# Fitting a helical minibinder to a tRNA-binding domain

Our target is the tRNA-binding domain from the beta subunit of Thermus thermophilus phenylalanine–tRNA ligase, the enzyme that attaches phenylalanine to its tRNA. The site is mostly loops, where the two ends of the domain's chain present nonpolar side chains and exposed backbone.

Here is the target: FPIPRGVVFARVLEAHPIPGTRLKRLVLDAGRTVEVVSGAENARKGIGVALALPGTELPGLGQKVGERVIQGVRSFGMALSPRELGVGEYGGGLLEFPEDALPPGTPLS

And here is our starting minibinder, 90 residues long: MIKKVIRAVERALKRVVKEMKKGVEKGNFDDSIKSVRKALKELLKQVSSKDIKRRIRKMIKELDGGDPLTILIKIMDDLQEIIKELKAMQ

Modelled complex:
């Protein structure tokens, strides 16, 4: 399956647990600084991720990615698992890139 | 023994990452695909596990079609999974 338009490479600059939840607020470099909320256990500083920007259609989910307030954090898109990206079967955590694998903001489509 | 295999898979992974970057910089993945195919064929010679050989052969076959950046990302993920599994056996 082709990678959806609207998915870019991003670096995780910071990862902050959200108190009282299993979620983290991630500060990403996607060519500009944005924040997302992720429940993935492997979400951490020092990895690269596939980021679906607002407006991206994910075929497996049947919905557009949006900008949402989650637990008081404005989440700008969605960091993706291999399954959500369409490159693997694993959906239990984020697809991890080496931090410097691609320039931040590089389209993956 | 396992450490040698891990290093061989890690070398192949580094090649895939390097070739993804080159393909993006050039706006063309033809040379990148050729380089990755060669690296995977070389890795195949260094691995004895039937399961790991099967997974590498699948990766090589996948280079024959589809969007090159998507395929390279998929191969990167597959190699990382193999490394993770091998390290868990140590």
């Amino acid at each position: 399956f082709p990678i959806p338009r609207g998915v870019v490479f991003a670096r995780v600059l910071e990862a902050h647990p959200i108190p009282g939840t299993r979620l983290k607020r991630l500060v990403l470099d996607a060519g500009r600084t944005v924040e997302v909320v992720s429940g993935a256990e492997n979400a951490r500083k020092g990895i690269g991720v596939a980021l679906a920007l607002p407006g991206t259609e994910l075929p497996g989910l049947g919905q557009k990615v949006g900008e949402r307030v989650i637990q008081g954090v404005r989440s700008f898109g969605m960091a993706l698992s291999p399954r959500e990206l369409g490159v693997g079967e694993y959906g239990g955590g984020l697809l991890e890139f080496p931090e410097d694998a691609l320039p931040p903001g590089t389209p993956l489509s | 023994m396992i450490k040698k295999v891990i290093r061989a898979v890690e070398r192949a992974l580094k090649r895939v990452v390097k070739e993804m970057k080159k393909g993006v910089e050039k706006g063309n993945f033809d040379d990148s695909i050729k380089s990755v195919r060669k690296a995977l064929k070389e890795l195949l010679k260094q691995v004895s596990s039937k399961d790991i050989k099967r997974r590498i052969r699948k990766m090589i076959k996948e280079l024959d079609g589809g969007d090159p950046l998507t395929i390279l990302i998929k191969i990167m993920d597959d190699l990382q999974e193999i490394i993770k599994e091998l390290k868990a056996m140590q």

All structures here are computed, and every change in binding is a prediction model's judgment of the interface rather than a measurement.

On binder helix 1, Val17 rests against target Pro98 and Ala101, and Val24 against target Leu102 and Thr106. On helix 4, Leu69, Thr70, Ile73, Lys74, Met76 and Asp77 cover a patch formed by target Ile3, Pro82, Val87, Leu95, Phe97 and Leu108. Binder Gln80 hydrogen-bonds to the backbone of target Glu96. We compare each mutant with the best design so far, which we call the reference.

## Helix 1 and the ends of the helix 4 face

We begin with V17M, which is predicted to bind far worse. The valine sits against target Pro98 and Ala101, whereas with methionine the binder cannot be placed reliably. Perhaps the longer side chain lacks room. We keep valine.

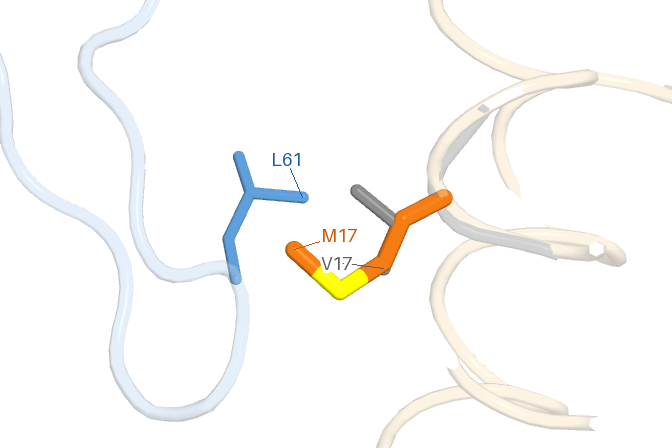
V17M near target Leu61, with the old side chain in gray, the new one in orange and the target in blue. Each close-up shows one of several predicted models, with close polar atoms joined by dashes; some don't hold up in repeat predictions, and the text doesn't count them.

K84R comes out far ahead in the prediction and becomes the reference. Neither lysine nor arginine holds a steady contact with the target here, although binder Met20, over on helix 1, gains one with target Phe97. The contacts do not readily explain so large a gain.

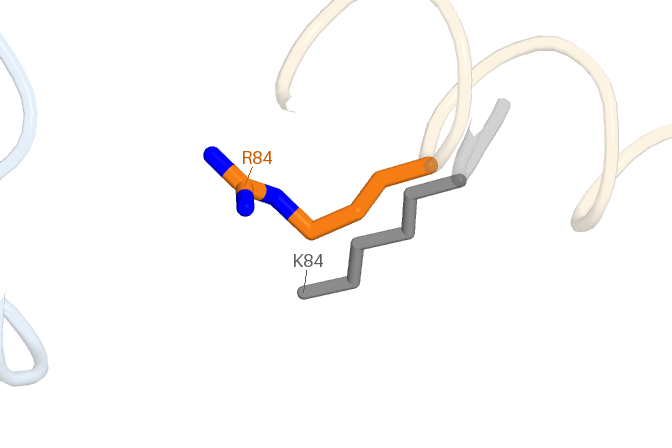
K84R, with no target residue near enough to draw.

Next, E42K with T70V ranks lower, and we keep neither. Binder position 42, on helix 2, has no lasting target contact in either form. Thr70 touches target Phe1 and Ile3, while the valine retains only Ile3. That loss might matter, but we cannot separate the two mutations.

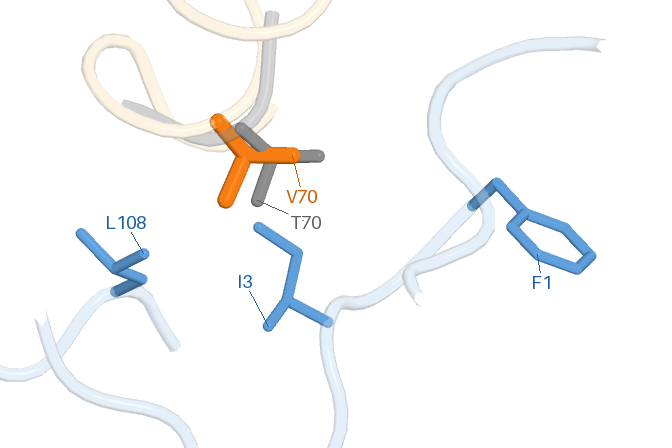
T70V beside target Phe1, Ile3 and Leu108.

Now put three aromatic rings on helix 1 with V17Y, M20F and K21Y. This is expected to hurt badly. In the reference, Val17 meets target Pro98 and Ala101, Met20 meets target Phe97 and Leu102, and Lys21 grazes the same loop. The mutant has no dependable binding pose, possibly because the rings crowd that loop, so the reference stands.

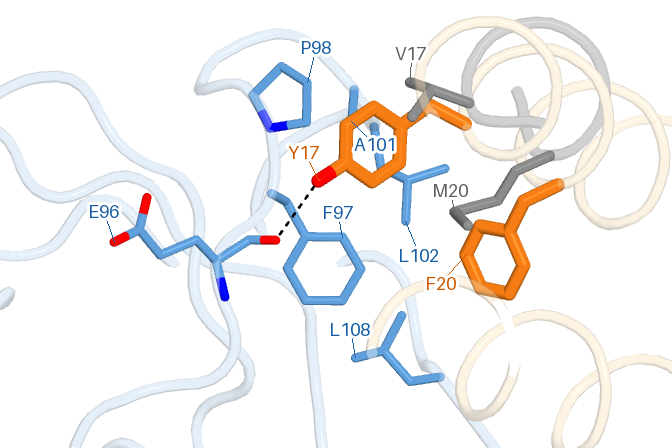
V17Y and M20F with target Phe97, Pro98, Ala101 and Leu102.

## The middle of helix 4

I73F, K74Y and M76Y together rank far lower. In the reference, Ile73 lies against target Val87, Phe97 and Leu108, and Met76 against target Leu95 and Phe97. Lys74 touches target Phe1 and Val87 and hydrogen-bonds to the latter's backbone. The mutant's placement is too uncertain to tell us which ring is responsible, and we discard it.

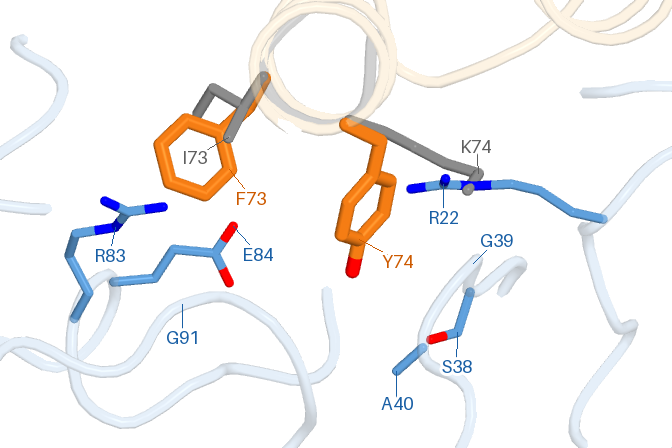
I73F and K74Y with target Arg22, Ser38, Arg83 and Glu84.

With E10K, E62M and K74R, the prediction is about unchanged. Binder positions 10 and 62 make no steady target contact before or after. Arg74 still leans on target Val87, but its hydrogen bonds go to the backbone of target Phe1 and Gly86. This looks like an even trade between two long hydrogen-bond donors, and we stay with the reference.

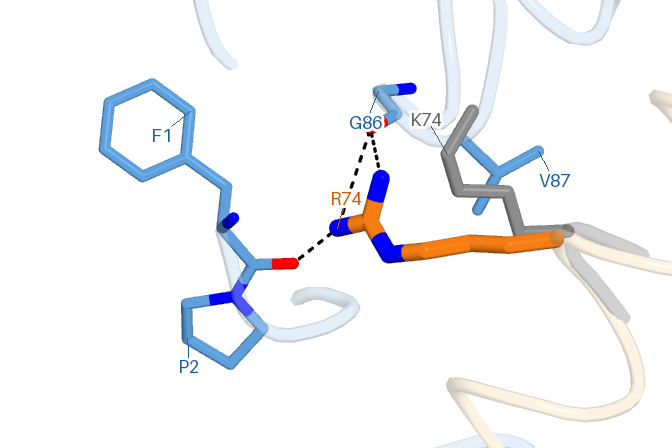
K74R among target Phe1, Pro2, Gly86 and Val87.

The combination I73W, M76L and D77N comes out far behind in the prediction and is dropped. The original residues cover the nonpolar center of the site, including Asp77 against target Pro82 and Leu95, and no trustworthy pose emerges for their replacements. Tryptophan's bulk is a plausible cause, though it is not tested alone.

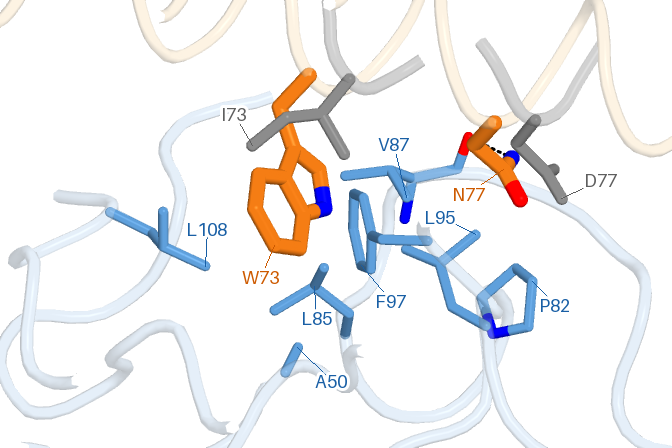
I73W and D77N with target Pro82, Val87, Leu95, Phe97 and Leu108.

V24H, T70L and M76Y rank about level with the reference, which stays. His24 keeps target Leu102 but trades Thr106 for Pro103, and Leu70 keeps target Ile3 but trades Phe1 for Pro2. Tyr76 preserves methionine's contacts and adds packing and a backbone hydrogen bond at target Glu96. Meanwhile binder Leu69 loses target Leu108, so gains and losses may cancel. Evidently the modelled interface has room for tyrosine at 76.

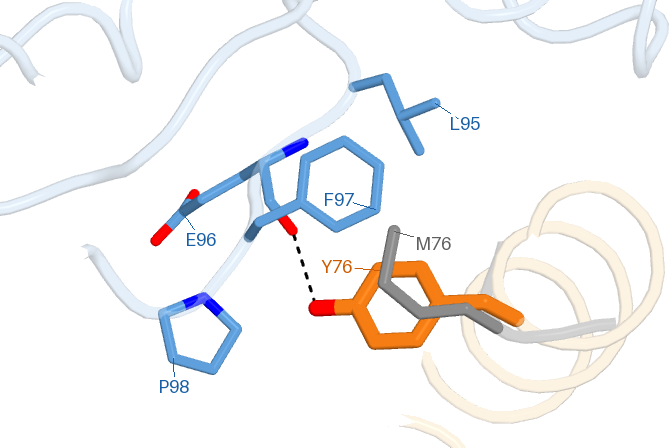
M76Y alongside target Leu95, Glu96, Phe97 and Pro98.

Combine T70V, M76Y and E81D, and the mutant is predicted to bind better, so all three enter the reference. Tyr76 again lies on target Leu95 and Phe97 and bonds to the Glu96 backbone. Its ring suits those nonpolar neighbors, and its hydroxyl supplies a donor that methionine's side chain lacks.

This time Val70 holds both target Phe1 and Ile3, and Asp81 brushes target Tyr90, where glutamate had no steady contact. Binder Ile73 shifts from target Val87 and Phe97 to Ile3, and binder Met20 loses target Leu102. The tyrosine is an attractive explanation, but the credit belongs to the set.

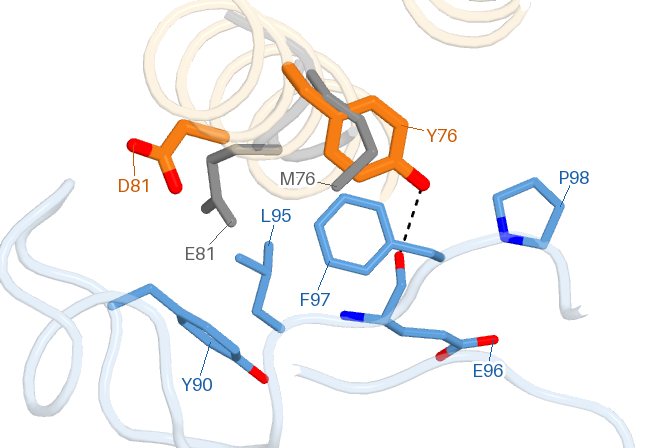
M76Y and E81D with target Tyr90, Leu95, Glu96 and Phe97.

## Around the target's Val87 loop

K74R paired with D78A makes little predicted difference, and we leave the reference as it is. Arg74 keeps lysine's packing on target Phe1 and Val87 and adds hydrogen bonds to the backbone of target Phe1 and Gly86. Binder position 78 has no stable target contact either way. Binder Ile73 regains target Val87, while Val70 loses target Phe1. Notice that extra hydrogen bonds need not raise a design's rank.

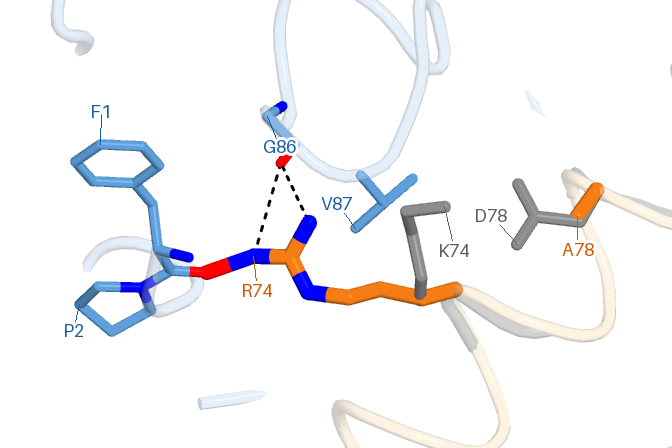
K74R and D78A with target Phe1, Pro2, Gly86 and Val87.

K21W, K74Y and R84I are expected to hurt severely, and none is kept. In the reference, Lys21 skims target Asp100 through Leu102, Lys74 contacts target Phe1 and Val87, and Arg84 now rests on target Tyr90. With those three positive residues replaced, the model finds no convincing arrangement. Any of the mutations could contribute.

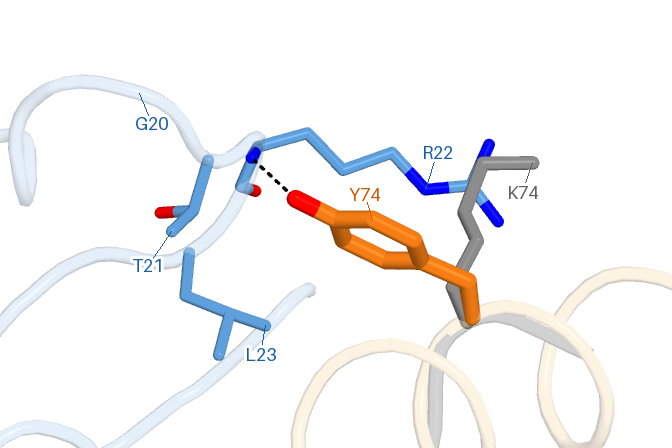
K74Y with target Gly20, Thr21, Arg22 and Leu23.

What about K74Y alone? It ranks far lower, so lysine stays. Its packing against target Phe1 and Val87 gives way to an unreliable pose, and here a single mutation is responsible. I infer that this spot accepts a slender, flexible, positive side chain much more readily than a rigid ring. K74Y could therefore account for both earlier setbacks that include it, although that does not clear its companions.

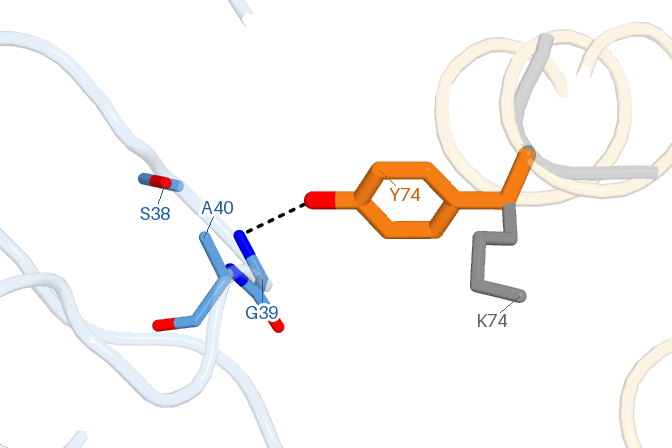
K74Y with target Ser38, Gly39 and Ala40.

K74R with D77S comes out slightly ahead in the prediction, and we carry both forward. Arg74 stays on target Val87 and bonds to the Gly86 backbone, while binder positions 70 and 74 both let go of target Phe1. Asp77 sits against target Pro82, Val87 and Leu95, but serine only grazes these and Gly88. Removing a charge from nonpolar surroundings may help. Since the earlier K74R mutants are level, serine is a reasonable candidate for this small gain, without being isolated.

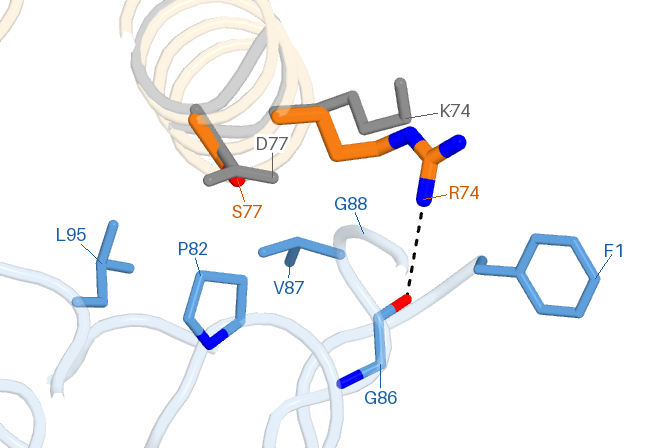
D77S and K74R with target Pro82, Gly86, Val87, Gly88 and Leu95.

## Beside target Tyr90 and Glu96

D81Q with R84K is predicted to bind worse, and we set it aside. Glutamine brushes target Tyr90 just as aspartate does, and lysine rests on that ring just as arginine does. Binder Val70 and Ser77 even gain contacts, so the contacts do not explain the drop. The direction agrees with K84R, and arginine's flat, charged group may suit an aromatic neighbor, but that earlier gain appears without steady Tyr90 contact.

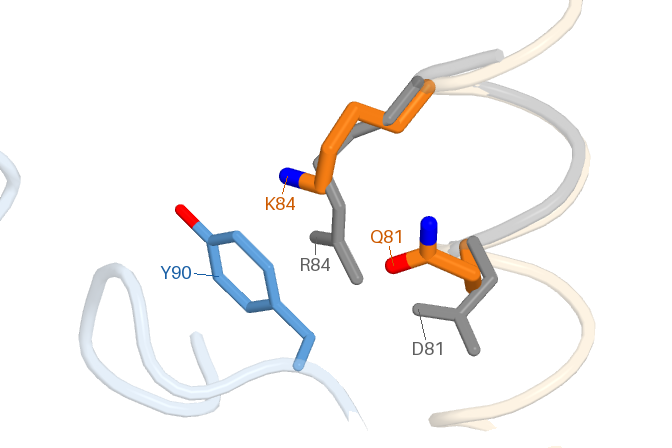
R84K and D81Q beside target Tyr90.

S77M with Q80N falls far behind in the prediction and is not kept. Met77 makes fuller contact than serine with target Pro82, Val87 and Leu95. However, Asn80, a carbon shorter than glutamine, loses the hydrogen bond to target Glu96. Binder Val17 also loses target Pro98, and Ile73 exchanges target Ile3 and Leu108 for Phe97. The missing bond, displacement by the larger methionine, or both could be the cause.

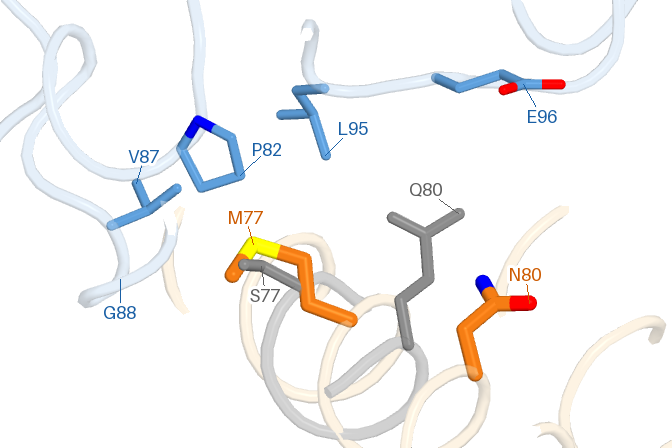
S77M and Q80N with target Pro82, Val87, Leu95 and Glu96.

## The interface as a whole

The best design carries T70V, K74R, M76Y, D77S, E81D and K84R, all on helix 4. It is predicted to bind far better than the start, with a confidently modelled interface.

Its sequence is: MIKKVIRAVERALKRVVKEMKKGVEKGNFDDSIKSVRKALKELLKQVSSKDIKRRIRKMIKELDGGDPLVILIRIYSDLQDIIRELKAMQ

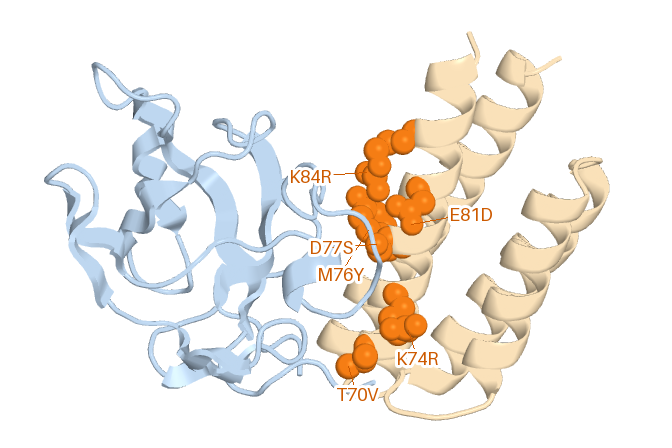
The final complex, with the target pale blue, the binder pale orange and side chains that differ from the start as orange spheres.

So what does this target want? The predictions favor a nonpolar face of moderately sized side chains. On helix 1, Val17, Met20 and Val24 follow the target loop from Phe97 to Thr106. On helix 4, Leu69, Val70 and Ile73 cover target Ile3 and Leu108.

They also favor side chains that reach exposed backbone: arginine at binder position 74 for target Gly86, with lysine a close alternative, and Tyr76 and Gln80 for target Glu96. The tyrosine covers target Leu95 and Phe97 as well. Small, neutral serine is suitable at binder position 77, although the evidence for all these choices comes from combined mutations. Arginine at 84, which ends up against target Tyr90, has the clearest support from a single mutation.

The predictions argue directly against methionine at binder position 17 and tyrosine at 74. More tentatively, they discourage aromatic rings at 73, clustered rings on helix 1, and enlarging residue 77 while shortening residue 80.